Binder edits against a Burkholderia cepacia oxidoreductase

The target was an NAD(P)-dependent oxidoreductase from Burkholderia cepacia, possibly a single domain of it.

Target sequence: MNWPLSDVSYADQLAHVIERAIAAVRKTGVPRLLMAGGCGSLWFSPGVTVLESGHWPEQAVPIATSHAKAFAALRASDINWTYFSPPMQIDPGVRTGKFRLGGDDLVVDEQGKSWVSFEDYAVALVGELEKPAHERARFTIGY

Starting minibinder sequence: QLTKKQKRKIKKMKKKMKEFNQMKKLVFEEFERRGIHDPEIINQALKPLKLMLIQGLPEVLFTD

This is the structural model for those sequences.
Amino acid sequence: MNWPLSDVSYADQLAHVIERAIAAVRKTGVPRLLMAGGCGSLWFSPGVTVLESGHWPEQAVPIATSHAKAFAALRASDINWTYFSPPMQIDPGVRTGKFRLGGDDLVVDEQGKSWVSFEDYAVALVGELEKPAHERARFTIGY
Amino acid sequence: QLTKKQKRKIKKMKKKMKEFNQMKKLVFEEFERRGIHDPEIINQALKPLKLMLIQGLPEVLFTD
Repeated sequence: MNWPLSDVSYADQLAHVIERAIAAVRKTGVPRLLMAGGCGSLWFSPGVTVLESGHWPEQAVPIATSHAKAFAALRASDINWTYFSPPMQIDPGVRTGKFRLGGDDLVVDEQGKSWVSFEDYAVALVGELEKPAHERARFTIGY
Repeated sequence: QLTKKQKRKIKKMKKKMKEFNQMKKLVFEEFERRGIHDPEIINQALKPLKLMLIQGLPEVLFTD
């Protein structure tokens, strides 16, 4: 089976999982769904998404397209969704608590690199769960 | 006998599982650091963590 390298089959599975999650939220009345999603639908530059930028390896395009499709499904729904897009790179590092949050635009540092540590990604994820700031919205992160 | 392609897939899967376990640990450490024990808040994290395991993380985002 091979999850991240399975092109079309993986893309179909993720879309189906998200559609089922939306339906489950409607049926149960759970107050919120937060998805840890992808960065492919973020604006890399005006009018150009990360997927369109040419920086995404061809083998990873089906996975990134599935994340963008999941985001579109959430945005079209009437549930209380939050979509947390990662930066382009997450690496082991340190917990600093010092990062920027963005909306639909990719966050890049002074060197043009879009990244955050695993530690600070977890800080931001838990922070959003503790104090919702992005209801029915997408946000992203970077240094 | 495993092929070269199969060995590369197993190595990527082990790396993704290690990253998922690290992210899960970091998330629960943050709950502990903040003193969050409310099951409704904690349960809201379970779905993103489960989806991260199911989806796999993009290789580009979690490479060394």

Every structure and every change in binding described here was predicted by computation, and none was measured.

1. The first variant made the edits I36→F, M52→R and L61→F. Binder I36 had rested against target E130, and binder M52 against target A36. Binder L61 had met target P86, M88 and Q89 and formed a backbone hydrogen bond with I90. The predicted interaction was far weaker than that of the starting design, which was kept. The variant could not be placed reliably on the target. A charged arginine may have suited the small nonpolar A36 poorly, but either new ring could also have been responsible.

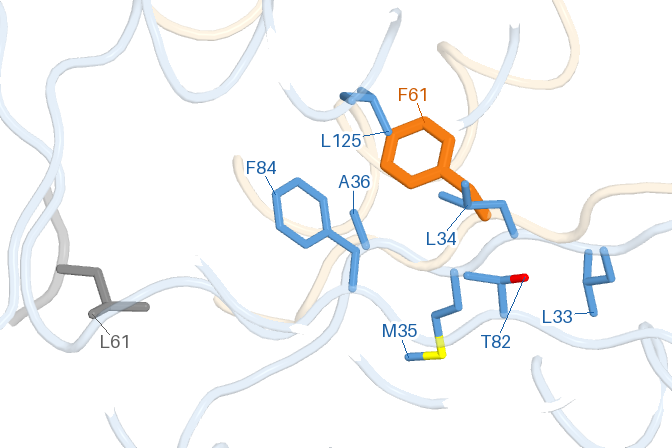
Binder edit L61→F laid onto the earlier pose near target L33 to A36, F84 and L125, with the old side chain gray, the new one orange and target residues blue. Throughout, dashed lines are the polar contacts of just the one model drawn; a bond that most other predictions lack is treated as absent in the text.

2. Next came R33→Q, I36→K and Q44→D. Binder R33 had lain close to the like-charged target R95, I36 had touched target E130, and Q44 had grazed target R32 and L129. With these edits, the modelled complex seemed far more loosely bound, and the starting design stayed. No dependable binding arrangement emerged. On charge alone all three edits looked favorable, so matching charges to nearby residues was apparently not enough.

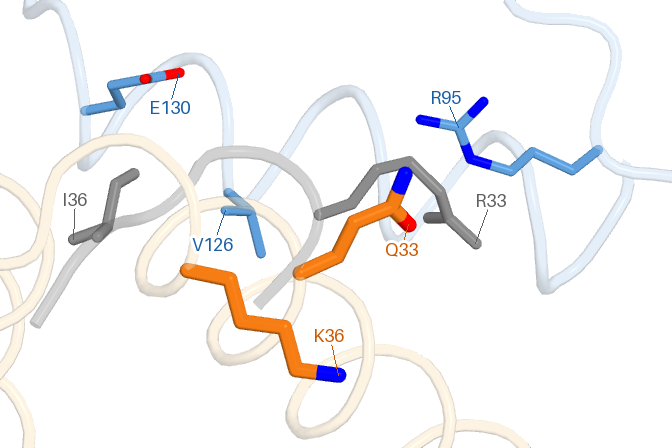
Binder edits R33→Q and I36→K near target R95, V126 and E130.

3. This variant combined V27→I, F31→L and K47→F. Binder V27 had touched target A122 and V126, F31 had touched V126, and K47 had lain against target L33. The change was predicted to stabilize binding, and the variant became the best design so far, carrying all three edits forward. I27 added target L125 to its contacts, while L31 kept V126. F47 spread across target V17, I18, A21, L33 and M35, a nonpolar patch between a helix and a strand. Elsewhere, binder K16 met target W3. An uncharged ring probably suited that patch better than lysine, although its share of the gain was not isolated.

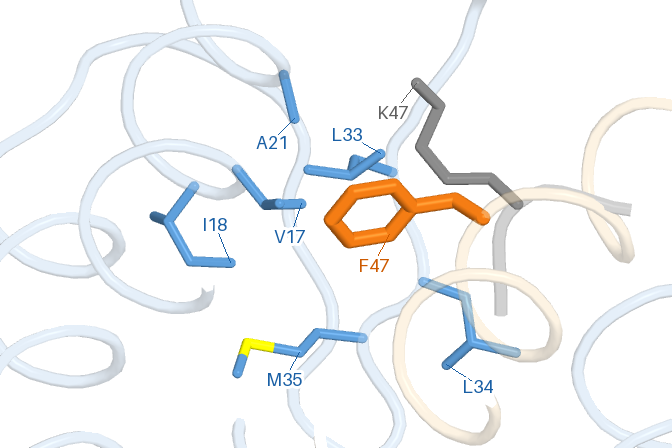
Binder edit K47→F among target V17, I18, A21, L33, L34 and M35.

4. The edits M13→A, E30→Y and D64→Q followed. Binder M13 had touched target W3, and D64 had no lasting partner. Binder E30 had formed a salt bridge with target R95 while lying against V123 and V126. Predicted binding worsened greatly, and variant 3 remained the best design so far. The binder's position became uncertain. Tyrosine could not supply the negative charge that had paired with R95, a plausible cause, though shortening M13 may also have mattered.

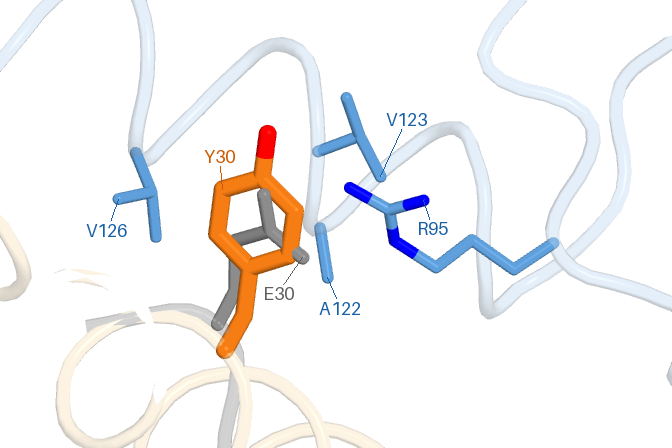
Binder edit E30→Y laid onto the earlier pose beside target R95, A122, V123 and V126.

5. This variant carried K9→R and L53→F. Binder K9 had touched target L5, and L53 had touched target M1. The computed interaction kept about the same strength, and the edits were not adopted. Neither new side chain held a lasting contact, and binder K16 left target W3, while binder Q55 gained a hydrogen bond to target Y10. The contacts with the target's N-terminal end therefore probably contributed little.

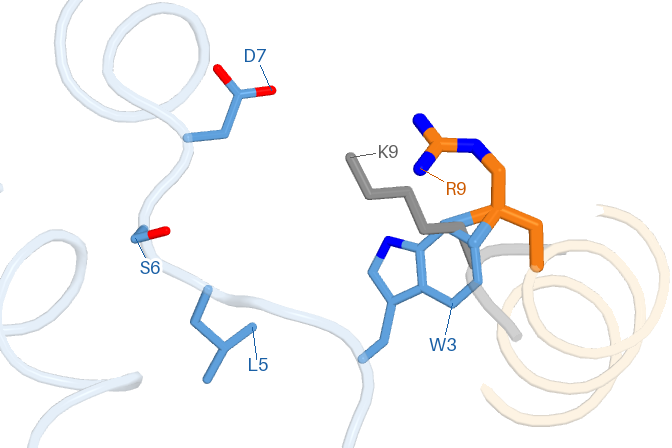
Binder edit K9→R near target W3, L5, S6 and D7.

6. The next edits were I27→F and D64→Y. Binder I27 had sat against target A122, L125 and V126, whereas D64 had no regular contact. The predicted complex seemed much more loosely bound, so both edits were dropped. F27 reached target Y121 and kept A122 and L125 but lost V126, and binder E19 came away from target F118. Since Y64 also found no partner, the likelier explanation was that a ring at 27 fitted this helical surface less well than the compact isoleucine.

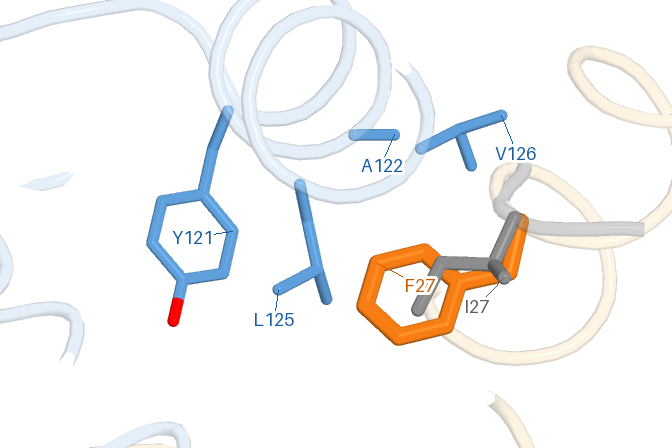
Binder edit I27→F beside target Y121, A122, L125 and V126.

7. Here the edits were F20→L, L26→M and I27→L. Binder F20 had no consistent target contact, L26 had touched target F118 and E119, and I27 had touched A122, L125 and V126. The combination was computed to destabilize binding and was discarded. L20 stayed clear of the target and M26 kept the same partners, but L27 lost V126, and binder K16 lost target W3. Like phenylalanine, leucine does not branch at its first side-chain carbon, whereas valine and isoleucine do. That shape may have helped position 27 reach V126, although the other edits clouded the comparison.

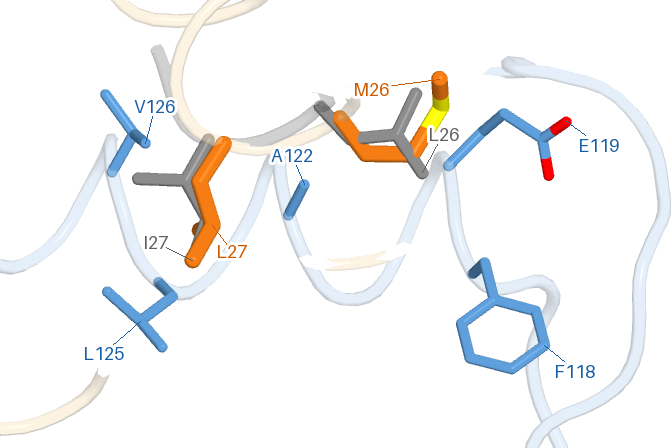
Binder edits I27→L and L26→M along target F118, E119, A122, L125 and V126.

8. This variant introduced L26→P, R34→V and E40→D. Binder L26 had leaned on target F118 and E119, and E40 on target P31. Binder R34 had hydrogen-bonded to the backbone of target V123, touched V126 and formed a salt bridge with E130. Expected binding worsened sharply, leaving the best design so far unchanged. The prediction gave no trustworthy placement. Valine could make neither of arginine's polar interactions, and proline could have bent the binder's first helix, so either edit might have been enough.

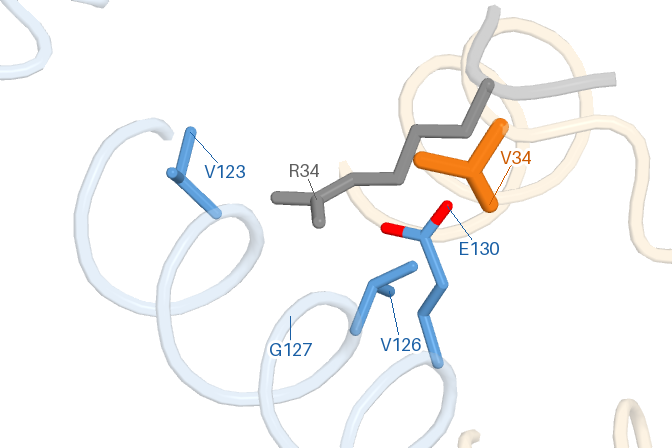
Binder edit R34→V near target V123, V126, G127 and E130.

9. The edits Q44→Y and Q55→S came next. Binder Q44 had rested against target R32, and Q55 had hydrogen-bonded to target H67. The modelled interaction lost strength against the best design so far, and the variant was set aside. Y44 touched target V30 instead, while S55 only brushed I63 and H67. Binder F47 also lost target M35, and K16 lost W3. Serine was probably too short to keep the hydrogen bond, and the tyrosine may have disturbed the neighboring F47.

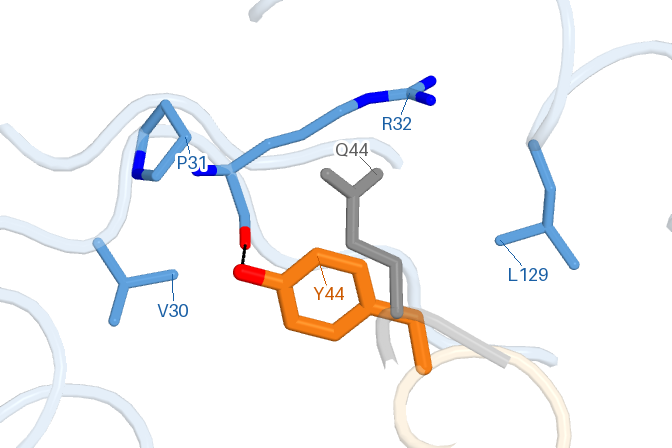
Binder edit Q44→Y near target V30, P31, R32 and L129.

10. This variant paired L26→F with L51→W. Binder L26 had contacted target F118 and E119, and L51 had contacted target M35. With the two rings, the predicted complex seemed about as tightly bound, and neither was carried forward. F26 kept the old partners. W51 reached target L14, V17, I18, M35 and H67 and hydrogen-bonded to the backbone of A36. However, the binder shifted, with Q22 leaving target F118 and K16 leaving W3. The site apparently accepted tryptophan, but the rearrangement may have cancelled any benefit.

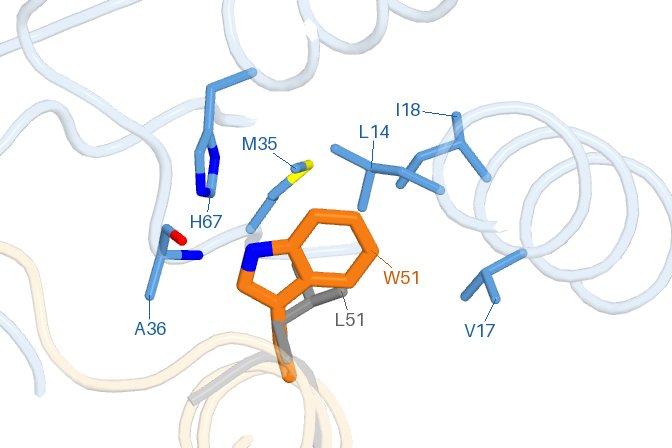
Binder edit L51→W among target L14, V17, I18, M35, A36 and H67.

11. The edits here were K9→R, P48→K and I54→K. Binder K9 had touched target L5. P48 had skimmed target L34, A36 and L125, and I54 had lightly met W3, Y10, Q13 and V17. The change was predicted to be strongly destabilizing for binding and was not kept. None of the new residues held onto the target, and the binder moved, losing the contacts of K16 with target W3, E19 with F118 and I27 with A122. K9→R had been tolerated in variant 5, so the likelier cause was placing one or both lysines against largely nonpolar surface.

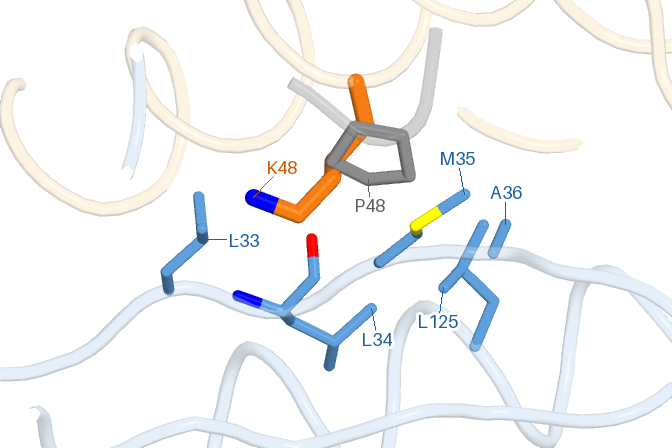
Binder edit P48→K near target L33, L34, M35, A36 and L125.

12. This variant made the edits E30→A, E40→K and L51→V. Binder E30 had paired with target R95 and touched V123 and V126, E40 had touched target P31, and L51 had touched target M35. Computed binding worsened by a wide margin, and the edits were dropped. No reliable complex was found. Losing the salt bridge was again a candidate cause, alongside the charge reversal at 40 and the shorter side chain at 51.

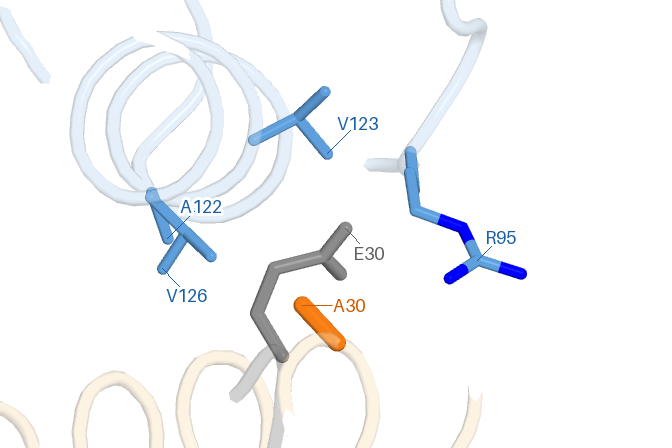
Binder edit E30→A beside target R95, A122, V123 and V126.

13. Next were R34→S, M52→E and Q55→M. Binder R34 had engaged target V123, V126 and E130, M52 had lain against target Y121, and Q55 had hydrogen-bonded to target H67. The predicted interaction lost much of its strength, so variant 3 stayed in place. S34 kept only a hydrogen bond to E130, and E52 just grazed target A36. M55 met target Y10, Q13 and L14, with a backbone hydrogen bond to Y10. The binder shifted and picked up contacts elsewhere, but I27 lost target A122 and F47 lost V17 and I18. Those gains probably could not offset the missing salt bridge and a charge at the formerly nonpolar position 52.

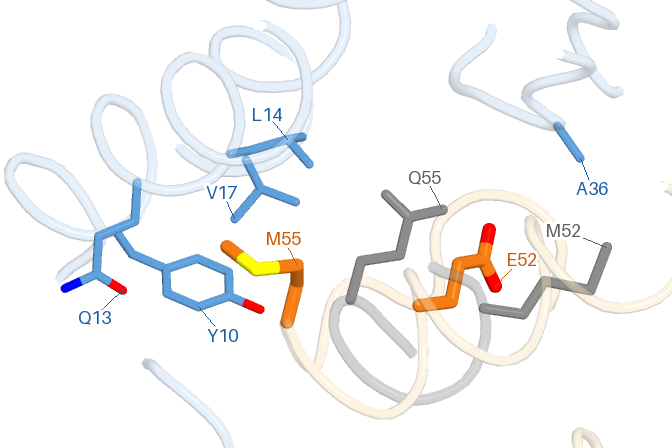
Binder edits Q55→M and M52→E near target Y10, Q13, L14, V17 and A36, with the old binder laid onto the new pose.

14. This variant joined E30→A to F47→Y. Binder E30 had made the salt bridge to target R95, and F47 had covered target V17, I18, A21, L33 and M35. The computed complex seemed far more loosely bound, and the variant was discarded. Its placement was unresolved, as with both earlier variants that replaced E30. That pattern suggested the glutamate mattered, though it was never edited alone. Tyrosine's hydroxyl may also have been costly to bury in the nonpolar patch.

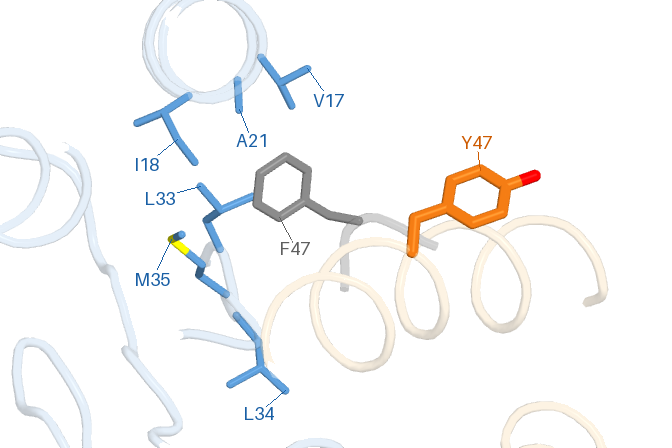
Binder edit F47→Y laid onto the earlier pose among target V17, I18, A21, L33, L34 and M35.

15. The edits I54→L, L61→Q and T63→S followed. All three old binder residues had made only glancing contact: I54 with target W3, Y10, Q13 and V17, L61 with M88, Q89 and I90, and T63 with A60. The change was predicted to be roughly neutral for binding and was not adopted. L54 settled against target Y10, L14 and V17, Q61 brushed S9, and S63 had no lasting partner. Binder K16 lost target W3. Position 54 seemed to tolerate another nonpolar side chain, but its closer contacts brought no evident net gain.

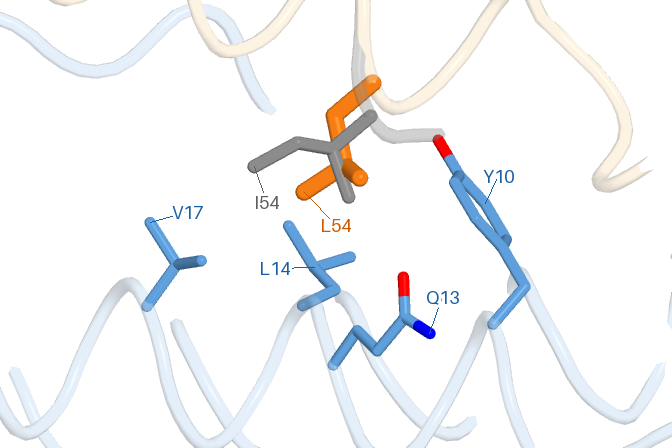
Binder edit I54→L beside target Y10, Q13, L14 and V17.

16. This variant replaced prolines in the binder's second helix with P48→T and P58→L. P48 had made faint contact with target L34, A36 and L125, while P58 had no stable partner. Predicted binding improved, and the variant became the best design so far. T48 hydrogen-bonded to the backbone of target L34, and L58 lay against target Y10 and Q13. The binder shifted, so that Q55 hydrogen-bonded to the backbone of target A36 and rested against H67, and F62 met Y10. Binder K16 lost target W3, and E19 and Q22 left F118. Removing the prolines may have let the helix sit more closely, although the two edits were not separated. Given variant 11, the choice of replacement at 48 probably mattered too.

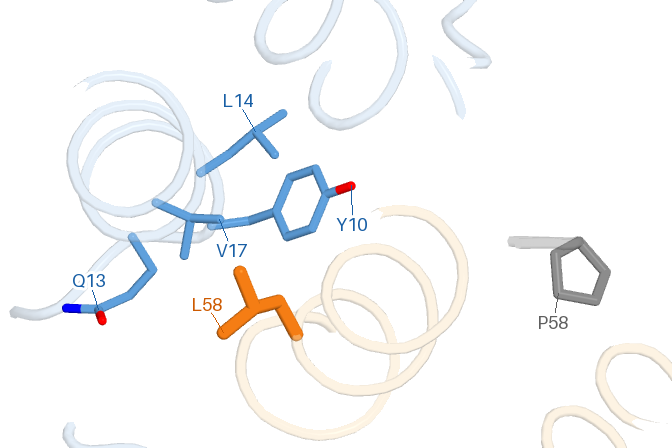
Binder edit P58→L near target Y10, Q13, L14 and V17, with the old binder laid onto the new pose.

Variant 16 was the best design overall, carrying V27→I, F31→L, K47→F, P48→T and P58→L. It was predicted to bind far better than the starting design, with a confidently modelled interface.

Final minibinder sequence: QLTKKQKRKIKKMKKKMKEFNQMKKLIFEELERRGIHDPEIINQALFTLKLMLIQGLLEVLFTD

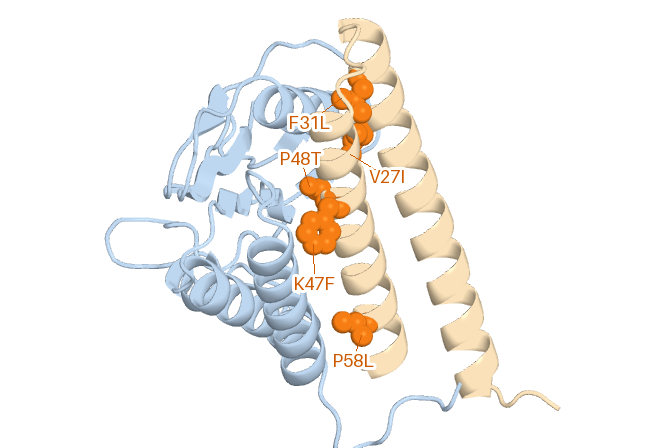
The whole final complex, with the target pale blue, the binder pale orange and side chains that differ from the start as orange spheres.

Against the target surface from F118 to V126, the predictions favored nonpolar side chains at binder positions 23, 26, 27 and 31, with isoleucine preferred at 27. Beside these, they favored keeping binder E30 paired with target R95 and binder R34 with target E130. On the binder's second helix, they favored phenylalanine at 47 against target A21 and L33, with nonpolar residues at 51, 52 and 54. Threonine at 48 and glutamine at 55 supplied hydrogen bonds to the target's backbone at L34 and A36, while leucine at 58 and phenylalanine at 62 covered target Y10 and Q13.

The predictions disfavored variants that removed either salt bridge, put charges at binder positions 48, 52 or 54, placed phenylalanine or leucine at 27, or introduced proline at 26. Because edits always came in groups, these preferences were inferences from combined changes.